The starting design is a nanobody (VHH) set against a pentapeptide repeat-containing protein from Demequina. It lies across the target's strands and loops, touching them with all three CDRs and part of its framework.

Target sequence, possibly one domain of the protein: MVARATASHGPQGPKLREVELGHLTEADAYDIDEDTTLEGLRWADASFGDRALRGVAFVGCEFVNVALGDADLTAARFGESRLTRLNVPVLQTPDASWVGAEITASRIGAWEAYGANLRATRLTECKVTYANLRGATLTDVLLTGCTFDELDLMDVKGARVSFVDCTIGVLTAHRTQISDLDLRGASIGAVSGMDGLKGATMSDTQVALLAPQFADHLGIVVQ

Starting nanobody: QVQLVESGGGLVQAGGSLRLSCAASGNIENILAVGWYRQTPGSQRELVATIFDFASPDAGNTNYVDSVKGRFTISGDNAKNTVYLQMSSLKPEDTAVYYCNLFRRPPSRPPPNKYWGQGTQVTVSS

In silico complex, binder last:
Amino acid sequence: MVARATASHGPQGPKLREVELGHLTEADAYDIDEDTTLEGLRWADASFGDRALRGVAFVGCEFVNVALGDADLTAARFGESRLTRLNVPVLQTPDASWVGAEITASRIGAWEAYGANLRATRLTECKVTYANLRGATLTDVLLTGCTFDELDLMDVKGARVSFVDCTIGVLTAHRTQISDLDLRGASIGAVSGMDGLKGATMSDTQVALLAPQFADHLGIVVQ
Amino acid sequence: QVQLVESGGGLVQAGGSLRLSCAASGNIENILAVGWYRQTPGSQRELVATIFDFASPDAGNTNYVDSVKGRFTISGDNAKNTVYLQMSSLKPEDTAVYYCNLFRRPPSRPPPNKYWGQGTQVTVSS
Repeated sequence: MVARATASHGPQGPKLREVELGHLTEADAYDIDEDTTLEGLRWADASFGDRALRGVAFVGCEFVNVALGDADLTAARFGESRLTRLNVPVLQTPDASWVGAEITASRIGAWEAYGANLRATRLTECKVTYANLRGATLTDVLLTGCTFDELDLMDVKGARVSFVDCTIGVLTAHRTQISDLDLRGASIGAVSGMDGLKGATMSDTQVALLAPQFADHLGIVVQ
Repeated sequence: QVQLVESGGGLVQAGGSLRLSCAASGNIENILAVGWYRQTPGSQRELVATIFDFASPDAGNTNYVDSVKGRFTISGDNAKNTVYLQMSSLKPEDTAVYYCNLFRRPPSRPPPNKYWGQGTQVTVSS
């Protein structure tokens, strides 16, 4: 029998700074093009339309109640930016980079974020039906007060990812390799890909609630 | 494959009301959201309203562009797979072709699919 190790202190938490927005210039959504770098701008109550905005970069920008659901934001960059009240059916951001970003009070149907890079980034009070982060890199990520019906972390790599007051219906973690993954603040309904939980931190209560699924993974018949 | 059929457009005097319907059929499981958009000639389609859960609308389930807040209401009838846009206090600037659009996620892993209806004309006379 392998003895369970007990650490005297928990996993390292995400290393984050607050987004500090300087002077912002109010901007028109129609001035945005592919591969454009936009700095110090604010959009409020605007729609980006069905435009191809591949590779667009936002640095030090703010988005408030902006309709992004039809825009192709493949490989977009969100640096030192705050996004608030995004109410989008699909957030089309595969391969996007989120560095020093905050997403707050938002409702997202499907977050297409496969291949993304999230660094020093937080989500606060968001509800996401399907989050597809397959193959992404997550470093210093904090999720607070968020609900995910499904959270797909297949093939994700990273460090220092924490959940606080979150709900996850199904967590997919096949081949997930995140050091300092702190799941104690998440209510998790089901896990697919138990191998990705190696080294993660859970509470005693979480382990007890998931025990039937752990048994199933091991081939233990429970009656 | 999803089919969307809009109806309820027409000619109405300023200040009047119309109710648009968007009926969905085909492979419509796993609906993420339904939106109403409008388009005038020479412009891109403009989002008007979105509903994520049309069985029980609340502040977290619907969203509106500022120009229609308080005048338009998006709602759904899950039993009929139909989404409505109730338009009140109509203005001539509301004149446009109105389209519904539906996002769904197939049961397997592909990206969400987006579907558009054919559109229904709304004309508001002064």

Numbering is sequential along each chain and follows no antibody scheme. The binder's A33, T50, F52 and F103 gather around target P89, while CDR3 also reaches target E112, Y130 and E150. In the framework, binder Y37 forms a hydrogen bond with target D70, and N63 does so with target N65 and N87. Every structure here, and every gain, loss or tie, is computed rather than measured.

Each candidate mutates the best design so far, called the parent.

## Candidate 1

In CDR3, R105 rests on target Y130 and forms a salt bridge with E150, while binder P111 grazes target E112. What follows from R to K at position 105 with P to R at position 111?

Prediction: Binding is essentially unchanged, and the parent stays. K105 keeps Y130 but loses the bridge, whereas R111 pairs with E112 and touches target Y114. Binder P112 gains target A110, but F52 loses target P89 and K114 loses its bridge to target D70. Gains and losses may cancel.

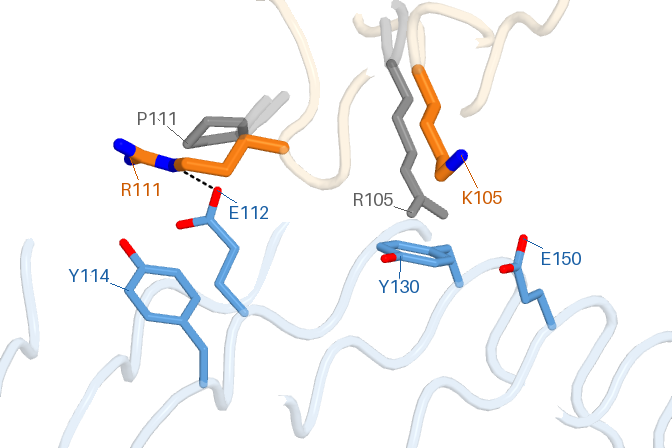
R to K at position 105 and P to R at position 111, with old side chains gray, new ones orange, and target E112, Y114, Y130 and E150 blue. Throughout, dashed lines are the polar contacts of just the one model drawn; the discussion ignores those that don't recur across predictions.

## Candidate 2

N113 in CDR3 has no consistent contact with the target. What does N to L at position 113 do?

Prediction: The candidate ranks higher and becomes the parent. L113 finds no steady partner either, and binder F52 loses touch with target P89, so the contacts do not explain the gain.

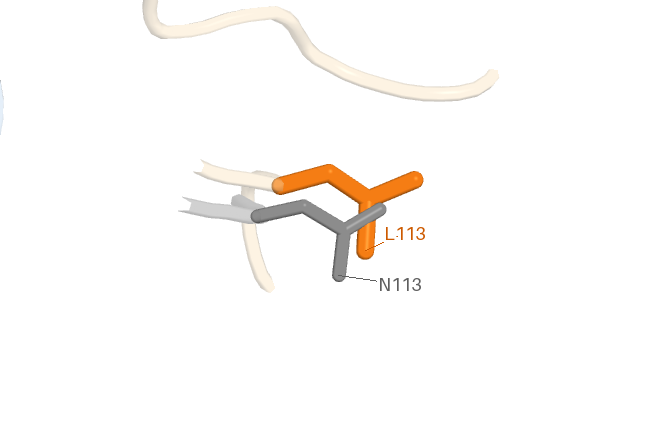
N to L at position 113, with no target residue near enough to draw.

## Candidate 3

Binder R105 still meets target Y130 and E150. How does R to K at position 105 fare alone?

Prediction: It ranks about level with the parent and is not kept. Lysine holds on to Y130 without the salt bridge to E150, suggesting that this bridge adds little.

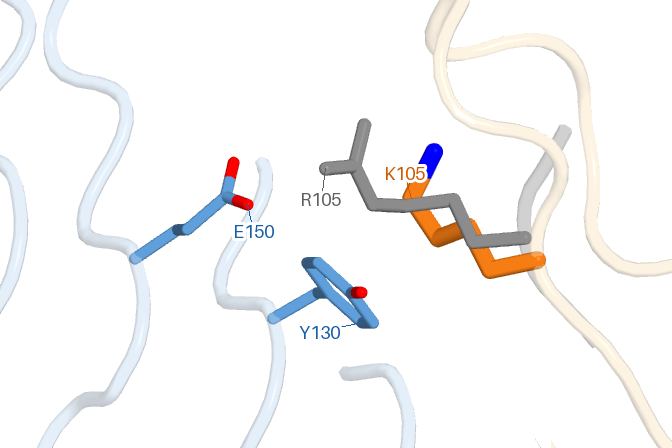
R to K at position 105, beside target Y130 and E150.

## Candidate 4

F52 in CDR2 lies against target V88, R107 and G109, and P110 in CDR3 brushes target E112 and N132. What happens with F to D at position 52 and P to F at position 110?

Prediction: Binding is greatly reduced, and the nanobody can no longer be placed reliably. Replacing an aromatic ring with a small charged group may undo the packing, though either mutation could be responsible.

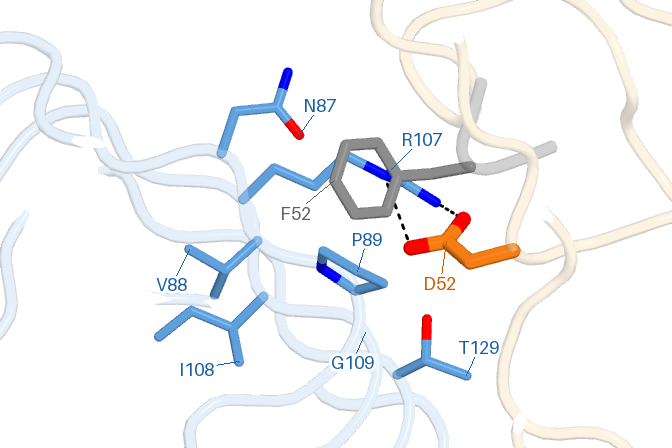
F to D at position 52, among target residues including V88, R107 and G109.

## Candidate 5

Binder F52 covers target V88, R107 and G109, and binder R105 contacts target Y130 and E150. Where does F to L at position 52 with R to K at position 105 rank?

Prediction: Lower than the parent. L52 retains only R107, and K105 only Y130. Nearby, binder G60 and T62 gain backbone hydrogen bonds to target R107 and N87 respectively, binder N61 meets R107, and binder N63 loses its hydrogen bond to N87. Since the lysine was neutral alone, the likelier cause is that leucine covers less surface than the ring.

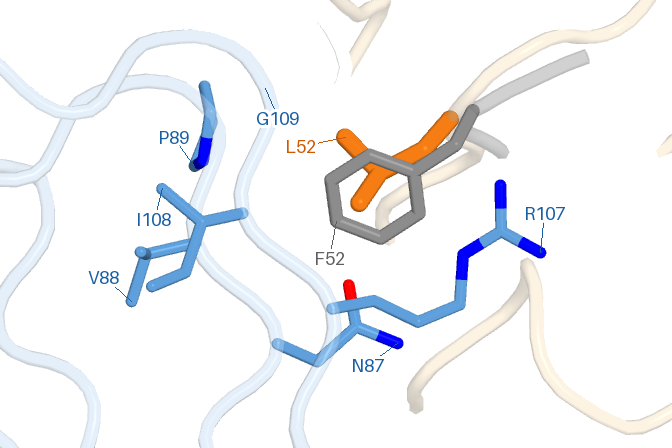
F to L at position 52, facing target N87 to P89 and R107 to G109.

## Candidate 6

T50 in CDR2 only skims target P89, as binder P111 does target E112. What comes of T to S at position 50 with P to G at position 111?

Prediction: The candidate ranks far lower, with no dependable binding arrangement. Such light contacts do not account for the drop. Glycine may loosen CDR3, or threonine's methyl group may support the binder's own packing, but the two effects cannot be separated.

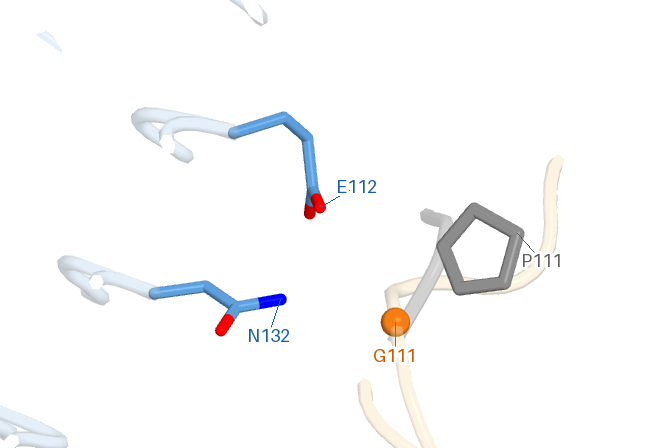
P to G at position 111, near target E112 and N132.

## Candidate 7

Binder F52 sits on target V88, R107 and G109, and P112 in CDR3 sits on target V90 and E112. What is the effect of F to L at position 52 with P to S at position 112?

Prediction: Binding is sharply reduced, and no convincing complex emerges. The fall exceeds that of candidate 5, which also carries L52, hinting that the proline's packing or rigidity matters too.

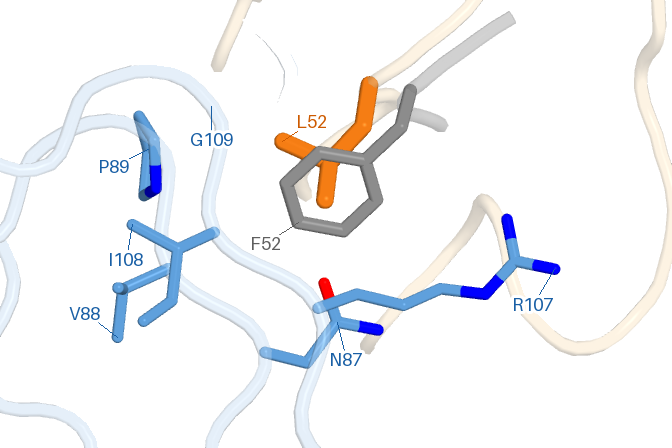
F to L at position 52, with target neighbours including V88, R107 and G109.

## Candidate 8

L32 in CDR1 contacts target G109, A110 and T129, next to binder F52 on target V88, R107 and G109. How does the design respond to L to F at position 32 with F to D at position 52?

Prediction: It ranks much lower, and its placement becomes uncertain. Both candidates carrying D52 fall steeply, which casts suspicion on the aspartate, although a bulkier residue at 32 could contribute.

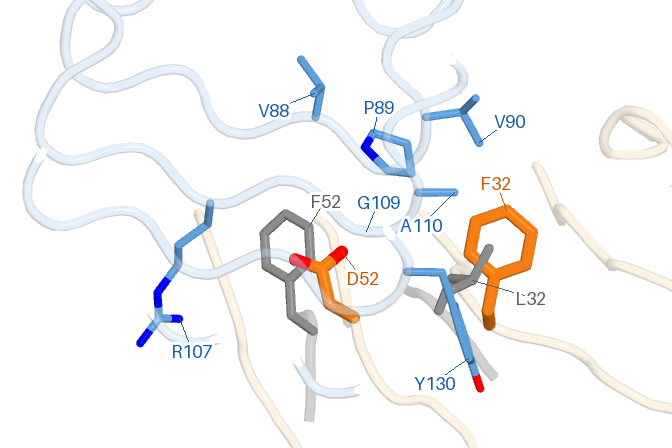
L to F at position 32 and F to D at position 52, near target residues including V88, R107, G109 and A110.

## Candidate 9

F103 in CDR3 presses against target P89 and V90. What does F to H at position 103 bring?

Prediction: Binding is improved, and H103 joins L113 in the parent. Histidine touches the same two residues, so the contacts give no clear reason. Perhaps a smaller, more polar ring suits these surroundings while preserving the packing.

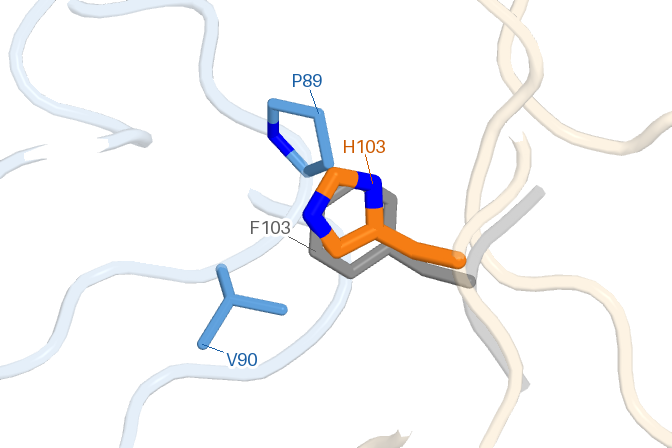
F to H at position 103, beside target P89 and V90.

## Candidate 10

A33 in CDR1 rests against target P89. How does A to W at position 33 compare with the parent?

Prediction: It ranks far lower, without a trustworthy fit to the target. The likely reason is crowding, since a space that suits a methyl group may have no room for tryptophan's double ring.

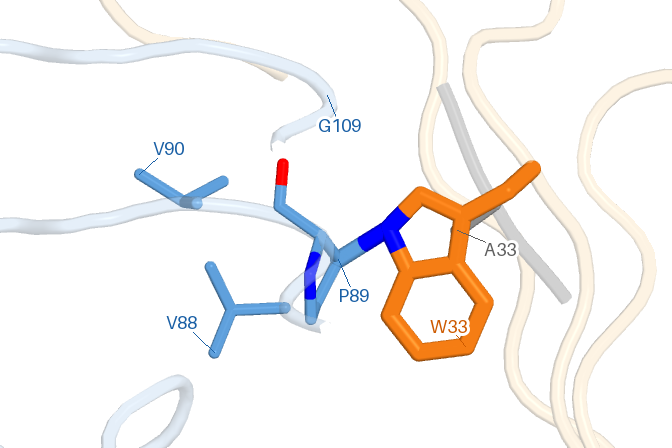
A to W at position 33, with target V88, P89, V90 and G109.

## Candidate 11

In this parent, neither N30 in CDR1 nor P110 in CDR3 steadily touches the target. What results from N to R at position 30 with P to G at position 110?

Prediction: The pair ranks higher, and both mutations pass into the parent. R30 forms a salt bridge with target E150, while G110 has no regular partner. The new charge pair is a plausible cause, but an effect of glycine on the loop cannot be excluded.

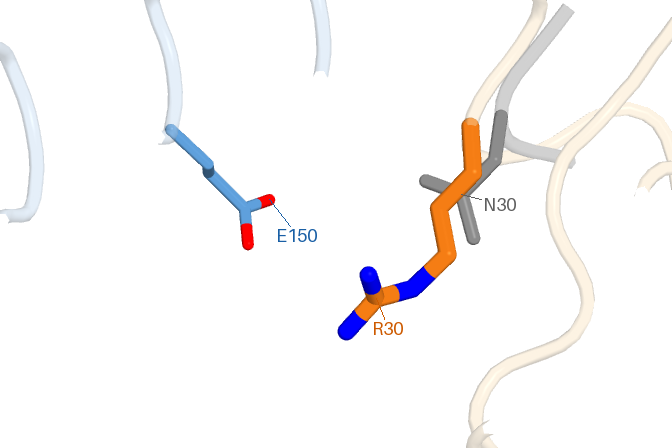
N to R at position 30, with target E150.

## Candidate 12

Binder P111 now lacks a steady contact, while P112 lies on target V90 and E112. What happens with P to R at position 111 and P to V at position 112?

Prediction: Binding is reduced, so the parent stands. R111 shows none of the pairing it has in candidate 1. V112 keeps both of proline's contacts, and binder L32 loses target A110. Removing two prolines may leave CDR3 less well ordered.

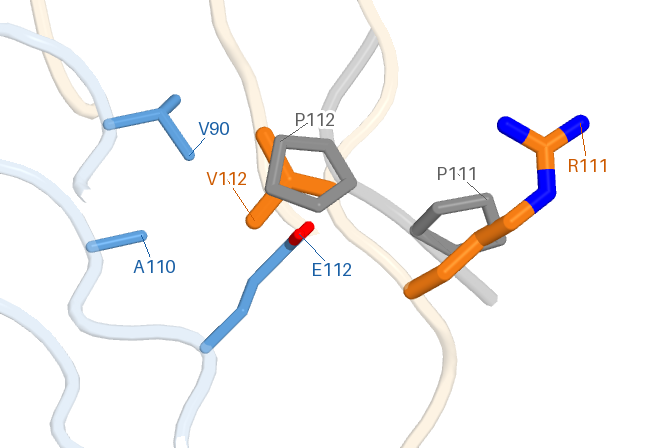
P to R at position 111 and P to V at position 112, near target V90, A110 and E112.

## Candidate 13

With binder P112 against target V90 and E112, what does P to V at position 112 do by itself?

Prediction: This candidate also ranks lower, so the valine could suffice to explain candidate 12. It touches the same target residues, which suggests that proline contributes through its ring shape or its constraint on the backbone.

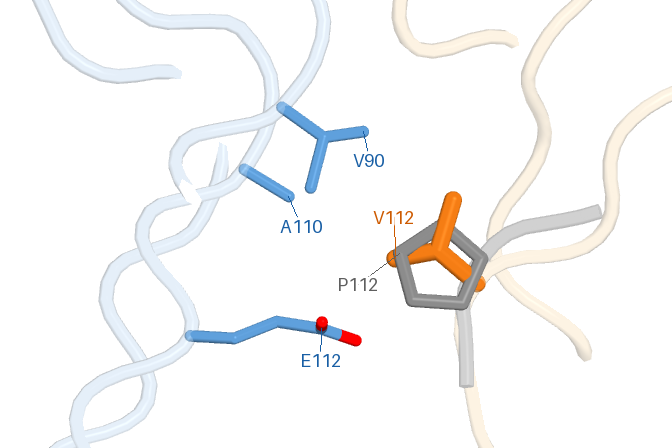
P to V at position 112, beside target V90, A110 and E112.

## Candidate 14

D53 in CDR2 has no lasting target contact, and binder R105 engages target Y130 and E150. How does D to S at position 53 with R to K at position 105 turn out?

Prediction: Binding is reduced, and neither mutation is kept. S53 gains no partner, K105 keeps Y130 but loses E150, and binder F52 picks up target I108. D53 may help shape CDR2, but the lysine was neutral only in an earlier parent, so the cause remains open.

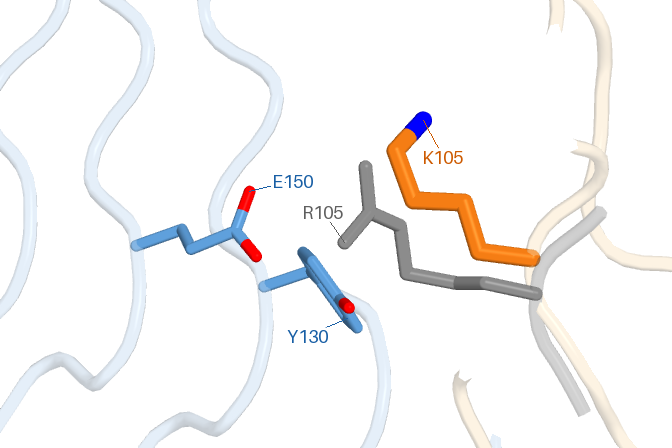
R to K at position 105, near target Y130 and E150.

## Candidate 15

Binder F52 spans target V88, R107 and G109. What is the outcome of F to H at position 52?

Prediction: The design ranks far below the parent and has no reliable orientation on the target. Although the same exchange helps at position 103, this site seems to need a larger, more hydrophobic ring.

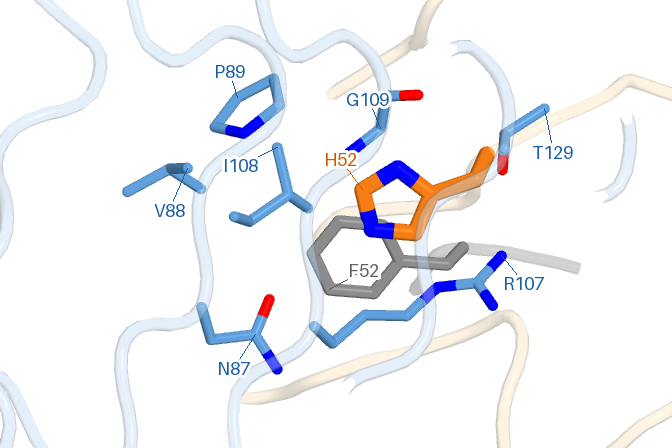
F to H at position 52, among target residues including V88, R107 and G109.

## Candidate 16

R109 in CDR3 lies against target R134, bringing two positive charges together. What does R to S at position 109 change?

Prediction: Binding is about the same, and the parent is retained. Serine removes the charge conflict but hardly reaches R134. Lost packing may offset the relief, or the repulsion may be weak to begin with.

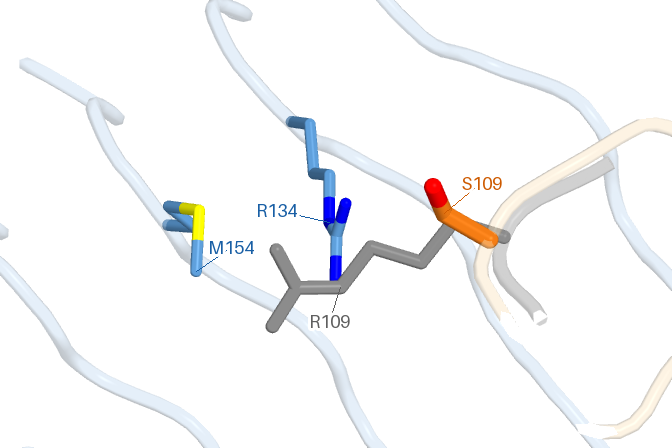
R to S at position 109, with target R134 and M154.

## The resulting design

The best design is candidate 11, which carries N to R at position 30, F to H at position 103, P to G at position 110 and N to L at position 113. It ranks far higher than the start, and its interface is predicted with moderate confidence.

Final nanobody: QVQLVESGGGLVQAGGSLRLSCAASGNIERILAVGWYRQTPGSQRELVATIFDFASPDAGNTNYVDSVKGRFTISGDNAKNTVYLQMSSLKPEDTAVYYCNLHRRPPSRGPPLKYWGQGTQVTVSS

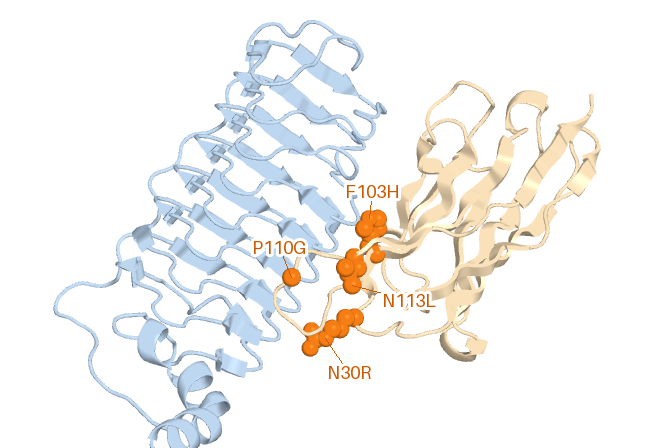
The final complex, with the target pale blue, the binder pale orange and side chains that differ from the start as orange spheres.

## What this target wants

The predictions favor close packing over target V88 to V90 and R107 to A110, supplied by binder L32, A33, F52, H103 and P112. Among the residues tried, they prefer a hydrophobic aromatic ring at 52, a small side chain at 33, histidine at 103 and proline at 112. Framework Y37 and N63 add hydrogen bonds to target D70 and N87, though their importance is untested.

Charge matters less consistently. Binder R30, paired with target E150, is favored in combination with G110, yet losing the salt bridge from position 105 or the like charge at 109 makes little difference alone. Leucine is preferred at 113 despite having no steady contact.

For predicted binding, avoid smaller or more polar residues at binder position 52, great bulk at 33 and replacement of P112. The pairs S50 with G111 and S53 with K105 are also disfavored, so light contact with the target is no guarantee that a residue is free to change.